The surface this minibinder covers is a patch of helices and loops on an antitoxin Xre/MbcA/ParS-like toxin-binding domain-containing protein from Gammaproteobacteria. Oily side chains, including a tryptophan and a methionine, share that patch with several acidic ones.

Here is the target: MAQHNKSEVTLEALEAEIADLIDDPALREEWLNTKIPILESKTPKSYFHTPSDRTRLMQVVLEMKFGEIA

And here is our 93-residue starting binder: MARRRRARMVRIRRPVEIPGYGPARPWIIRNPDGKLWALLTYRDPEPPPGITMIDRNGEIRRARSWRDSPPLEPVEIAEALRAAFEEAERRLQ

The two are predicted to dock like this:
Amino acid sequence: MAQHNKSEVTLEALEAEIADLIDDPALREEWLNTKIPILESKTPKSYFHTPSDRTRLMQVVLEMKFGEIA
Amino acid sequence: MARRRRARMVRIRRPVEIPGYGPARPWIIRNPDGKLWALLTYRDPEPPPGITMIDRNGEIRRARSWRDSPPLEPVEIAEALRAAFEEAERRLQ
Repeated sequence: MAQHNKSEVTLEALEAEIADLIDDPALREEWLNTKIPILESKTPKSYFHTPSDRTRLMQVVLEMKFGEIA
Repeated sequence: MARRRRARMVRIRRPVEIPGYGPARPWIIRNPDGKLWALLTYRDPEPPPGITMIDRNGEIRRARSWRDSPPLEPVEIAEALRAAFEEAERRLQ
């Protein structure tokens, strides 16, 4: 069966979820450019480029927002 | 007031000295149920492996590598973060 991309995390959806967590634009930009150990010491912004990377970052953001039940 | 229904994050600008790891820059996240977690980040050079998220009681979420046991017990790290958690709690009220 062909991949439907229904579950693909778009950049728009990812950015919206991050903005919900961090509503200050300056703080949000700072976080996006900070190396985060849980992201293998890469910046969140480096995860914007591919669907699989966006999916991983979305999972981390949801875990930050909701704890272990993200 | 109504319960918090969305998570929020603040940055504690004053670095917190974590014995064994040096100064950390905590980002404190308040979950919708009110629980606080600290996400620890470090400035360059690359931070040592270890605890990435810890709550006020020393419960750890998302240790990067188990082989990299911290030189402190998790509760000692949580205690070092006490002032950061208290500041975040005031700012998120």

Everything we say about binding is inferred from computed structures, and neither structures nor outcomes are measured. Each mutant is built on the best design so far, which we call the template. Mutations are always in the binder, and the partners they touch are always in the target.

## Thr41 to Val

We begin on the binder's fourth strand, where Thr41 rests against target Thr34, and change it to Val. What follows is a predicted impairment of binding. Valine still meets Thr34, so the contacts don't explain the loss, though the similar shapes suggest that threonine's hydroxyl matters.

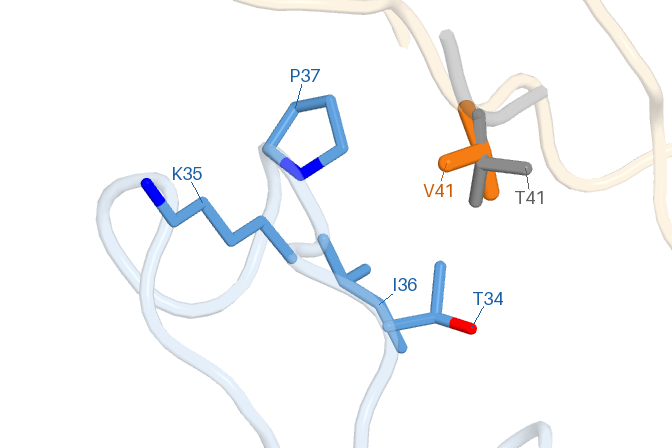
Thr41 to Val, with the old side chain gray, the new one orange, and target Thr34, Lys35, Ile36 and Pro37 blue. Here and below, any dashes link polar atoms that lie close in one sampled model; the text goes by what most predictions agree on, which may be fewer bonds.

## Positions 8, 10 and 13

Now take Arg8 to Val, Val10 to Ala and Arg13 to His. The arginines form salt bridges with target Asp23 and Glu30, respectively, while Val10 grazes Leu27. This combination likely disfavors complex formation. Both bridges vanish, and binder Met9 leaves target Met64. Lost charge pairing is a plausible cause, but we can't single out one mutation.

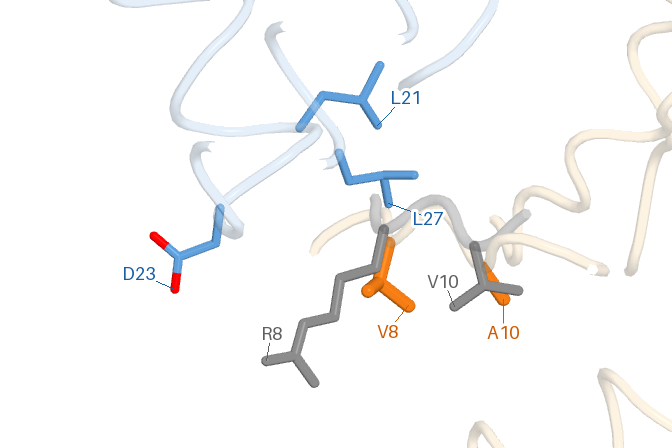
Arg8 to Val and Val10 to Ala, with target Leu21, Asp23 and Leu27.

## Asp44 to Glu

Asp44 sits in a loop without a lasting target partner. With Glu there, predicted affinity roughly matches the template's. The longer acid finds no partner either, which probably explains the tie, and we keep Asp.

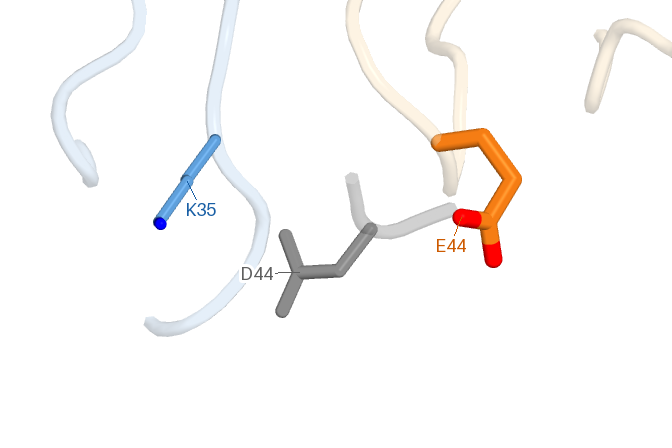
Asp44 to Glu, with target Lys35.

## Thr41 to Asp

Back beside target Thr34, we try Thr41 to Asp. What this does, basically, is reduce predicted binding. Aspartate only brushes Thr34 and Lys35, the binder shifts, and its Met9 loses both packing and a backbone hydrogen bond with target Leu21. Taken with valine, this suggests a site suited to something polar but uncharged.

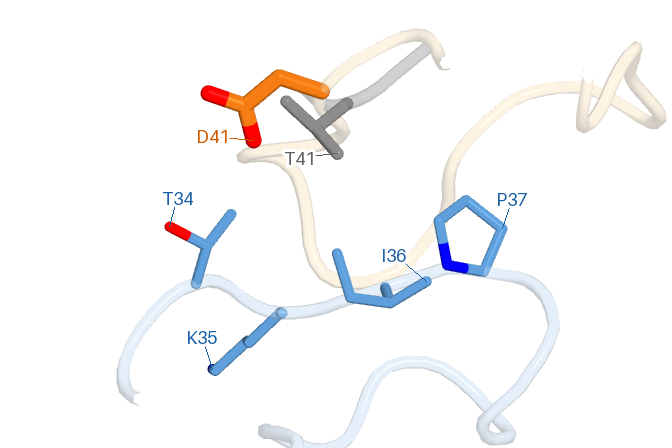
Thr41 to Asp, with target Thr34, Lys35, Ile36 and Pro37.

## Positions 31 and 32

Next come Asn31 to Arg and Pro32 to Ser. Asn31, on the third strand, skims target Met64 through Gly67, and Pro32 leans on Phe66. Against the template, the pair likely wins on binding, and we carry both forward.

Arg31 lies against Lys65 and Gly67, while Ser32 keeps Phe66 and adds a backbone hydrogen bond with Lys65. Arginine's reach may help, as may replacing proline, which restricts the backbone and has no amide hydrogen to donate.

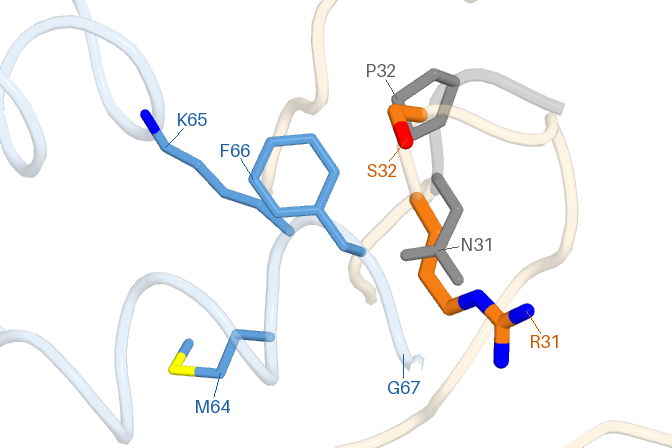
Asn31 to Arg and Pro32 to Ser, with target Met64 through Gly67.

## Positions 31, 39 and 61

The binder now takes Arg31 to Tyr, Leu39 to Tyr and Arg61 to Leu. Beforehand, Arg31 touches target Lys65 and Gly67, Leu39 touches Ile36 and Met64, and Arg61 just reaches Glu63. A large impairment of binding is predicted.

Tyr31 hydrogen-bonds to Met64's backbone and Leu61 finds Gly67, but Tyr39 lacks the Met64 contact. Binder Met9 also loses target Trp31 and its bond to Leu21, so the added rings may unsettle the wider fit.

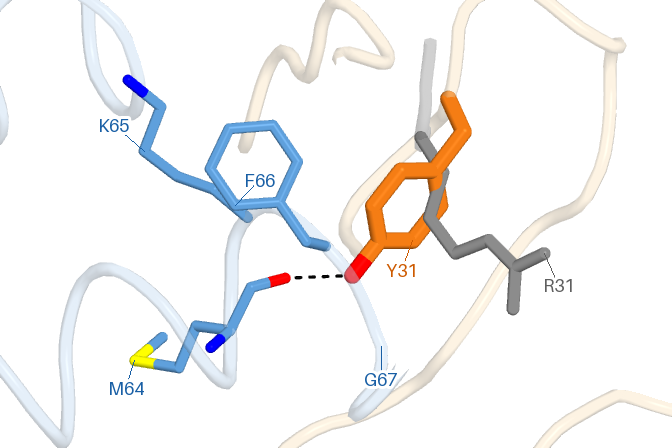
Arg31 to Tyr, with the old binder overlaid on the new pose beside target Met64 through Gly67.

## Positions 6 and 11

Consider Arg6 to Ile with Arg11 to Pro. Arg6 pairs with target Asp20 and Asp23, and Arg11 pairs with Glu30 while touching Leu27. These mutations likely leave complex formation about unchanged, so the template stays. The salt bridges go, but packing on Asp20 and Leu27 survives. Binder Arg8 may compensate by bonding to Asp20's backbone and settling against Asp23.

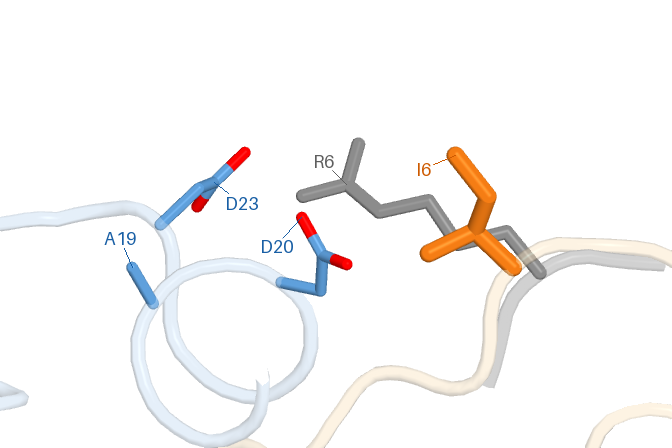
Arg6 to Ile, with target Ala19, Asp20 and Asp23.

## Arg11 to Lys

Here that same first-strand Arg11, beside target Leu27 and Glu30, becomes Lys. Predicted affinity rises relative to the template, and we adopt the mutation. Lysine keeps the Glu30 salt bridge and gives up Leu27. Perhaps its smaller charged tip fits more easily, but the contacts alone don't account for the gain.

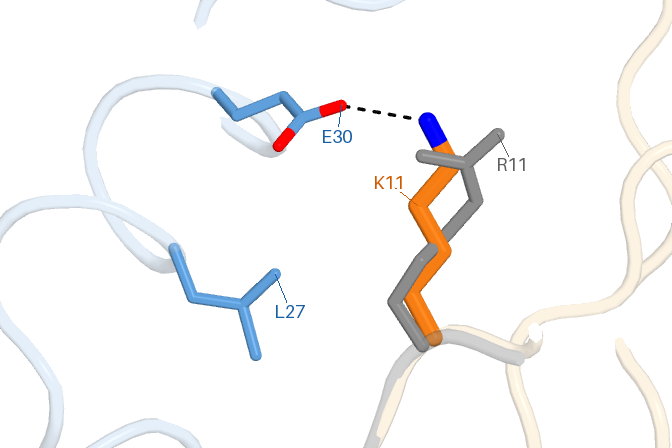
Arg11 to Lys, with target Leu27 and Glu30.

## Trp27 to Leu

Binder Trp27, on the third strand, spreads across target Leu27, Glu30 and Trp31. What Trp27 to Leu does is sharply reduce predicted binding. Of those partners, only Trp31 remains. Binder Met9 and Lys11 pick up target Leu27, but Met9 and Leu39 let go of Met64. A small branched side chain apparently cannot cover this helix as the broad indole ring does.

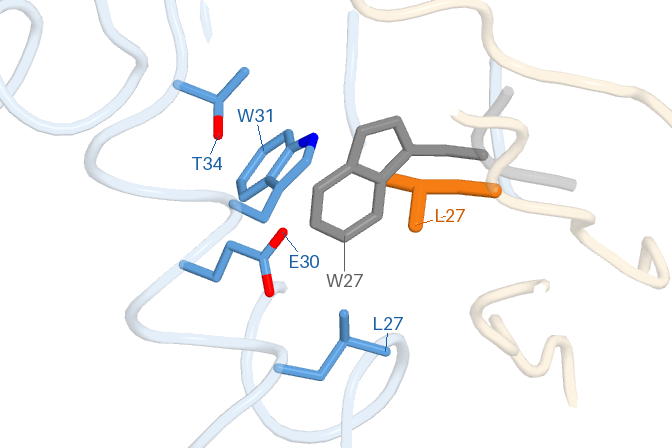
Trp27 to Leu, with target Leu27, Glu30, Trp31 and Thr34.

## Positions 33, 39 and 52

This mutant combines Asp33 to Ser, Leu39 to Gln and Thr52 to Ala. Asp33 has no regular partner, Leu39 meets target Ile36 and Met64, and Thr52 meets Ile38. The trio likely beats the template on binding, and takes its place.

Gln39 keeps Ile36 and hydrogen-bonds to target Trp31, Ala52 keeps Ile38, and Ser33 stays unengaged. Binder Arg31 also gains bonds to the backbone of target Glu63 and Met64. These polar links could explain the gain, though no mutation is tested alone.

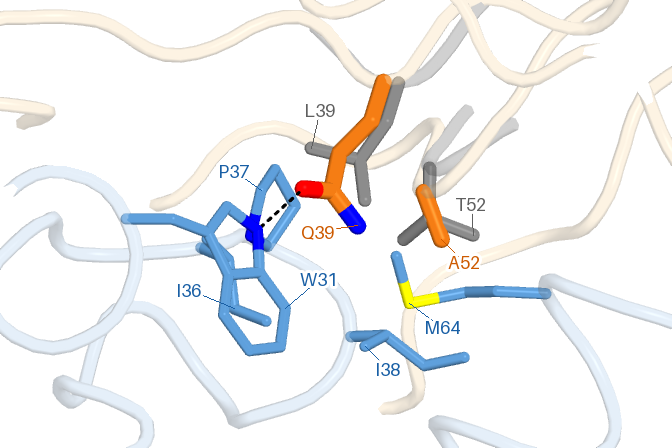
Leu39 to Gln and Thr52 to Ala, with target Trp31, Ile36, Ile38 and Met64.

## Pro45 to Leu

We change Pro45 to Leu, in a loop that lightly touches target Lys35 and Ser41. The prediction is essentially no net effect on binding. Leucine makes no persistent contact, suggesting a peripheral position, and the template stands.

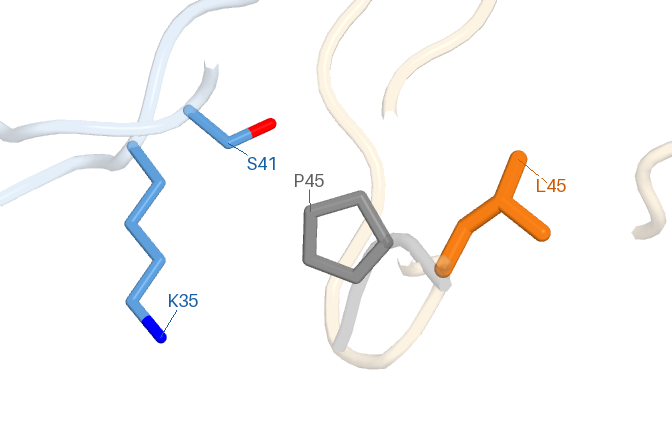
Pro45 to Leu, with target Lys35 and Ser41.

## Positions 11, 27 and 29

Now we make Lys11 to Trp, Trp27 to His and Ile29 to Leu. Lys11 and Trp27 share target Leu27 and Glu30, Trp27 also meets Trp31, and Ile29 meets Met64. The set likely disfavors complex formation strongly.

Trp11 keeps the packing but cannot form a salt bridge, His27 holds only Trp31, and Leu29 stays on Met64. Binder Met9 loses its packing against Leu21 and Met64. Shrinking position 27 is again a suspect, though not the only one.

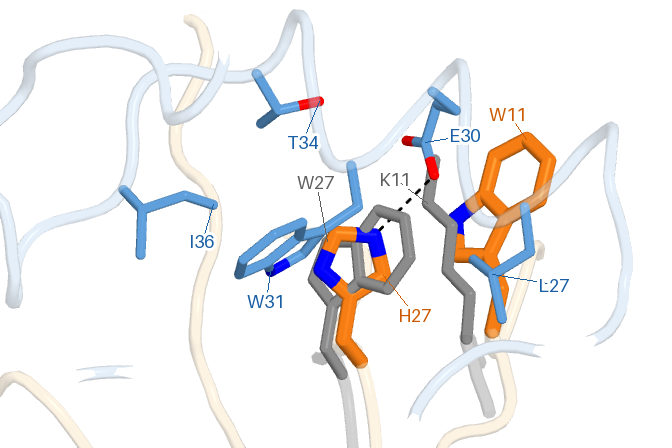
Trp27 to His and Lys11 to Trp, with target Leu27, Glu30 and Trp31.

## Positions 10, 29 and 52

Three side chains grow: Val10 to Trp, Ile29 to Tyr and Ala52 to Tyr. The originals respectively graze target Leu27, touch Met64 and touch Ile38. Computed affinity falls below the template's. Tyr29 adds a bond to Met64's backbone and Tyr52 reaches Pro37, while Trp10 stays marginal. Yet binder Met9 loses Met64 and its Leu21 backbone bond, so the bulk may displace existing contacts.

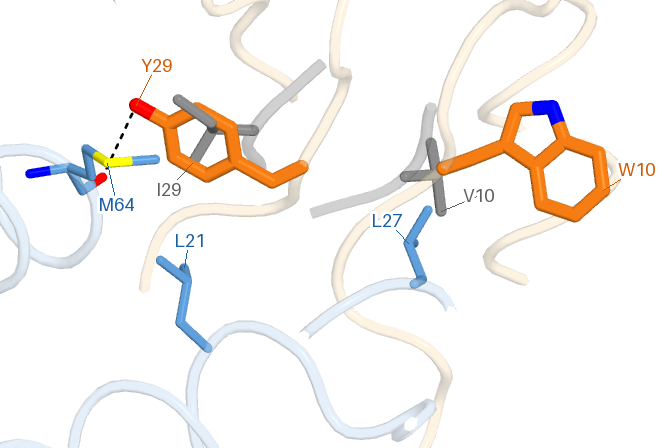
Ile29 to Tyr and Val10 to Trp, with target Leu21, Leu27 and Met64.

## Positions 7 and 29

Ala7 to Glu and Ile29 to Ser replace residues resting on target Lys65 and Met64. Their effect, basically, is to reduce modelled binding. Glu7 bonds to Asp23's backbone but brings two negative charges together, and Ser29 hardly reaches Met64. The backbone bond to target Leu21 passes from binder Met9 to Arg8. Repulsion and lost hydrophobic cover may both contribute.

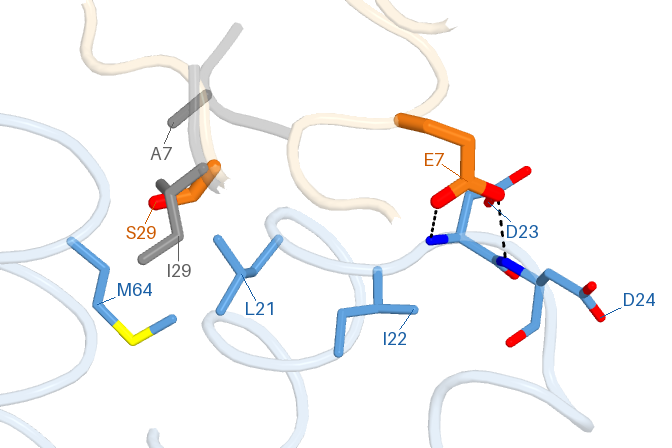
Ala7 to Glu and Ile29 to Ser, with the old binder overlaid on the new pose beside target Leu21, Asp23 and Met64.

## Arg64 to Asp

Arg64 to Asp reverses the charge of a loop residue paired with target Glu40. Against the template, it likely ties on binding, so we keep Arg. Asp64 only skims Arg56, while binder Met53 gains contact with Glu63. The original salt bridge seems dispensable.

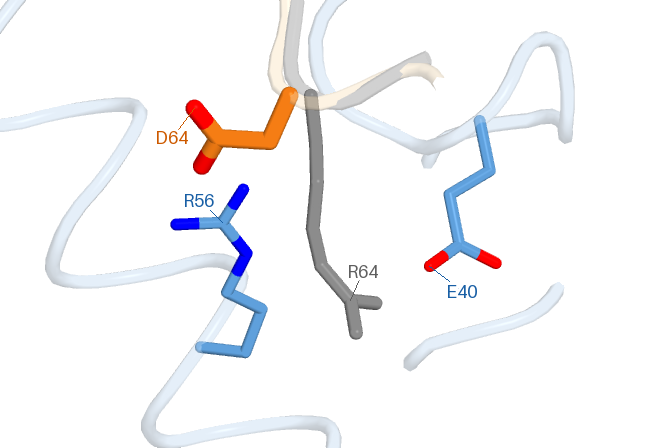
Arg64 to Asp, with target Glu40 and Arg56.

## Positions 8 and 31

The binder receives Arg8 to Glu and Arg31 to Val. Arg8 by now only brushes target Leu21 and Asp23, while Arg31 bonds to the backbone of Glu63 and Met64. What follows is weaker predicted binding. Val31 lies along Lys65 through Gly67, but its side chain cannot donate hydrogen bonds, which may be the cost. Glu8, faintly touching Leu21, may also suit its acidic neighborhood poorly.

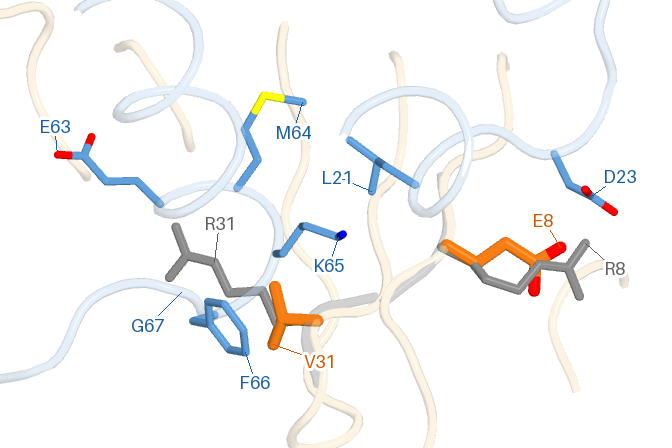
Arg31 to Val and Arg8 to Glu, with target Leu21, Asp23 and Glu63 through Gly67.

## Positions 29, 39 and 45

Take Ile29 to Trp, Gln39 to Tyr and Pro45 to Gln. Ile29 covers target Met64, Gln39 engages Trp31 and Ile36, and Pro45 grazes Lys35 and Ser41. Together, the mutations likely disfavor complex formation.

Trp29 bonds to Met64's backbone, Tyr39 keeps its partners and adds Pro37 and Met64, and Gln45 sits free. However, binder Arg6 loses Asp20 and Met9 loses Met64. Large rings may again be crowding out established contacts.

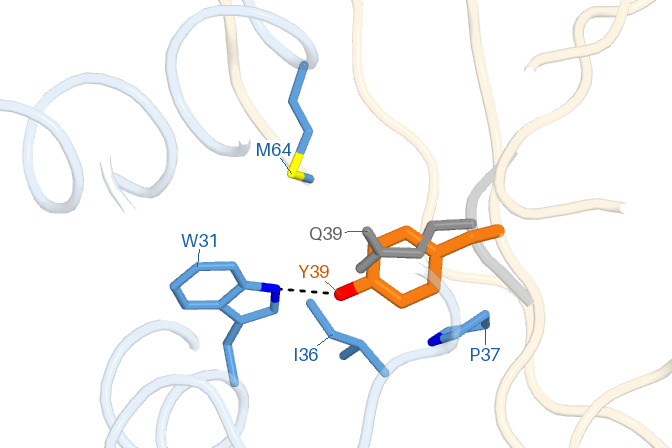
Gln39 to Tyr, with target Trp31, Ile36, Pro37 and Met64.

## Positions 9, 27 and 52

Here we have Met9 to Leu, Trp27 to Phe and Ala52 to Tyr. Met9 nestles among target Leu21, Ile22, Trp31 and Met64; Trp27 spans Leu27, Glu30 and Trp31; Ala52 touches Ile38. Expected affinity decreases relative to the template.

Leu9 keeps the Leu21 backbone bond but misses Trp31 and Met64. Phe27 meets Trp31 and Thr34, Tyr52 bonds to Glu63, and binder Lys11 loses its Glu30 bridge. The shorter reach at positions 9 and 27 plausibly outweighs the new contacts.

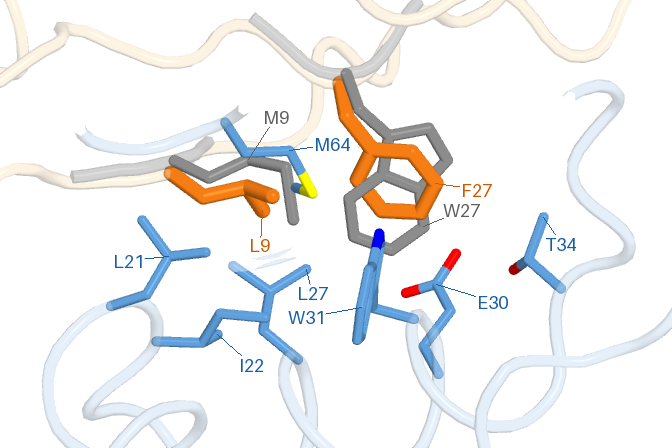
Met9 to Leu and Trp27 to Phe, with target Leu21, Ile22, Leu27, Glu30, Trp31 and Met64.

## What this target wants

Our best design carries Arg11 to Lys, Asn31 to Arg, Pro32 to Ser, Asp33 to Ser, Leu39 to Gln and Thr52 to Ala. It is predicted to bind far better than the start, with a confidently modelled interface.

Its sequence is: MARRRRARMVKIRRPVEIPGYGPARPWIIRRSSGKLWAQLTYRDPEPPPGIAMIDRNGEIRRARSWRDSPPLEPVEIAEALRAAFEEAERRLQ

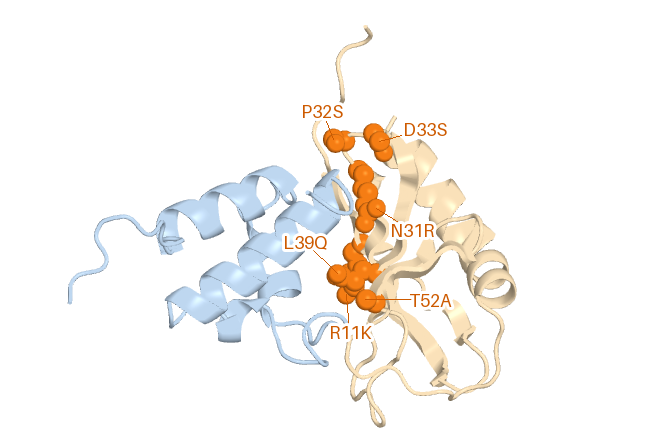
The final complex, with the target pale blue, the binder pale orange and the mutated side chains as orange spheres.

The predictions favor a hydrophobic center on the binder's strands: flexible Met9 reaching between target Leu21, Trp31 and Met64, broad Trp27 over the Leu27 to Trp31 helix, and medium-sized Ile29 against Met64. The evidence is clearest for Trp27, the only one of these mutated alone.

Around that center, they favor polar side chains on the binder: Lys11 facing target Glu30, Arg31 and Ser32 bonding to the backbone from Glu63 to Lys65, Gln39 bonding to Trp31, and neutral Thr41 beside Thr34. A small Ala52 suffices against target Ile38, and binder loop positions 44, 45 and 64 tolerate the mutations tried.

They argue against shrinking binder position 27 or putting Val or Asp at 41. More tentatively, since these mutations come in groups, they discourage acids near target Asp23 and large rings at binder positions 29, 31, 39 and 52. So when a bigger side chain offers you a new contact, check what the binder's Met9 gives up in return.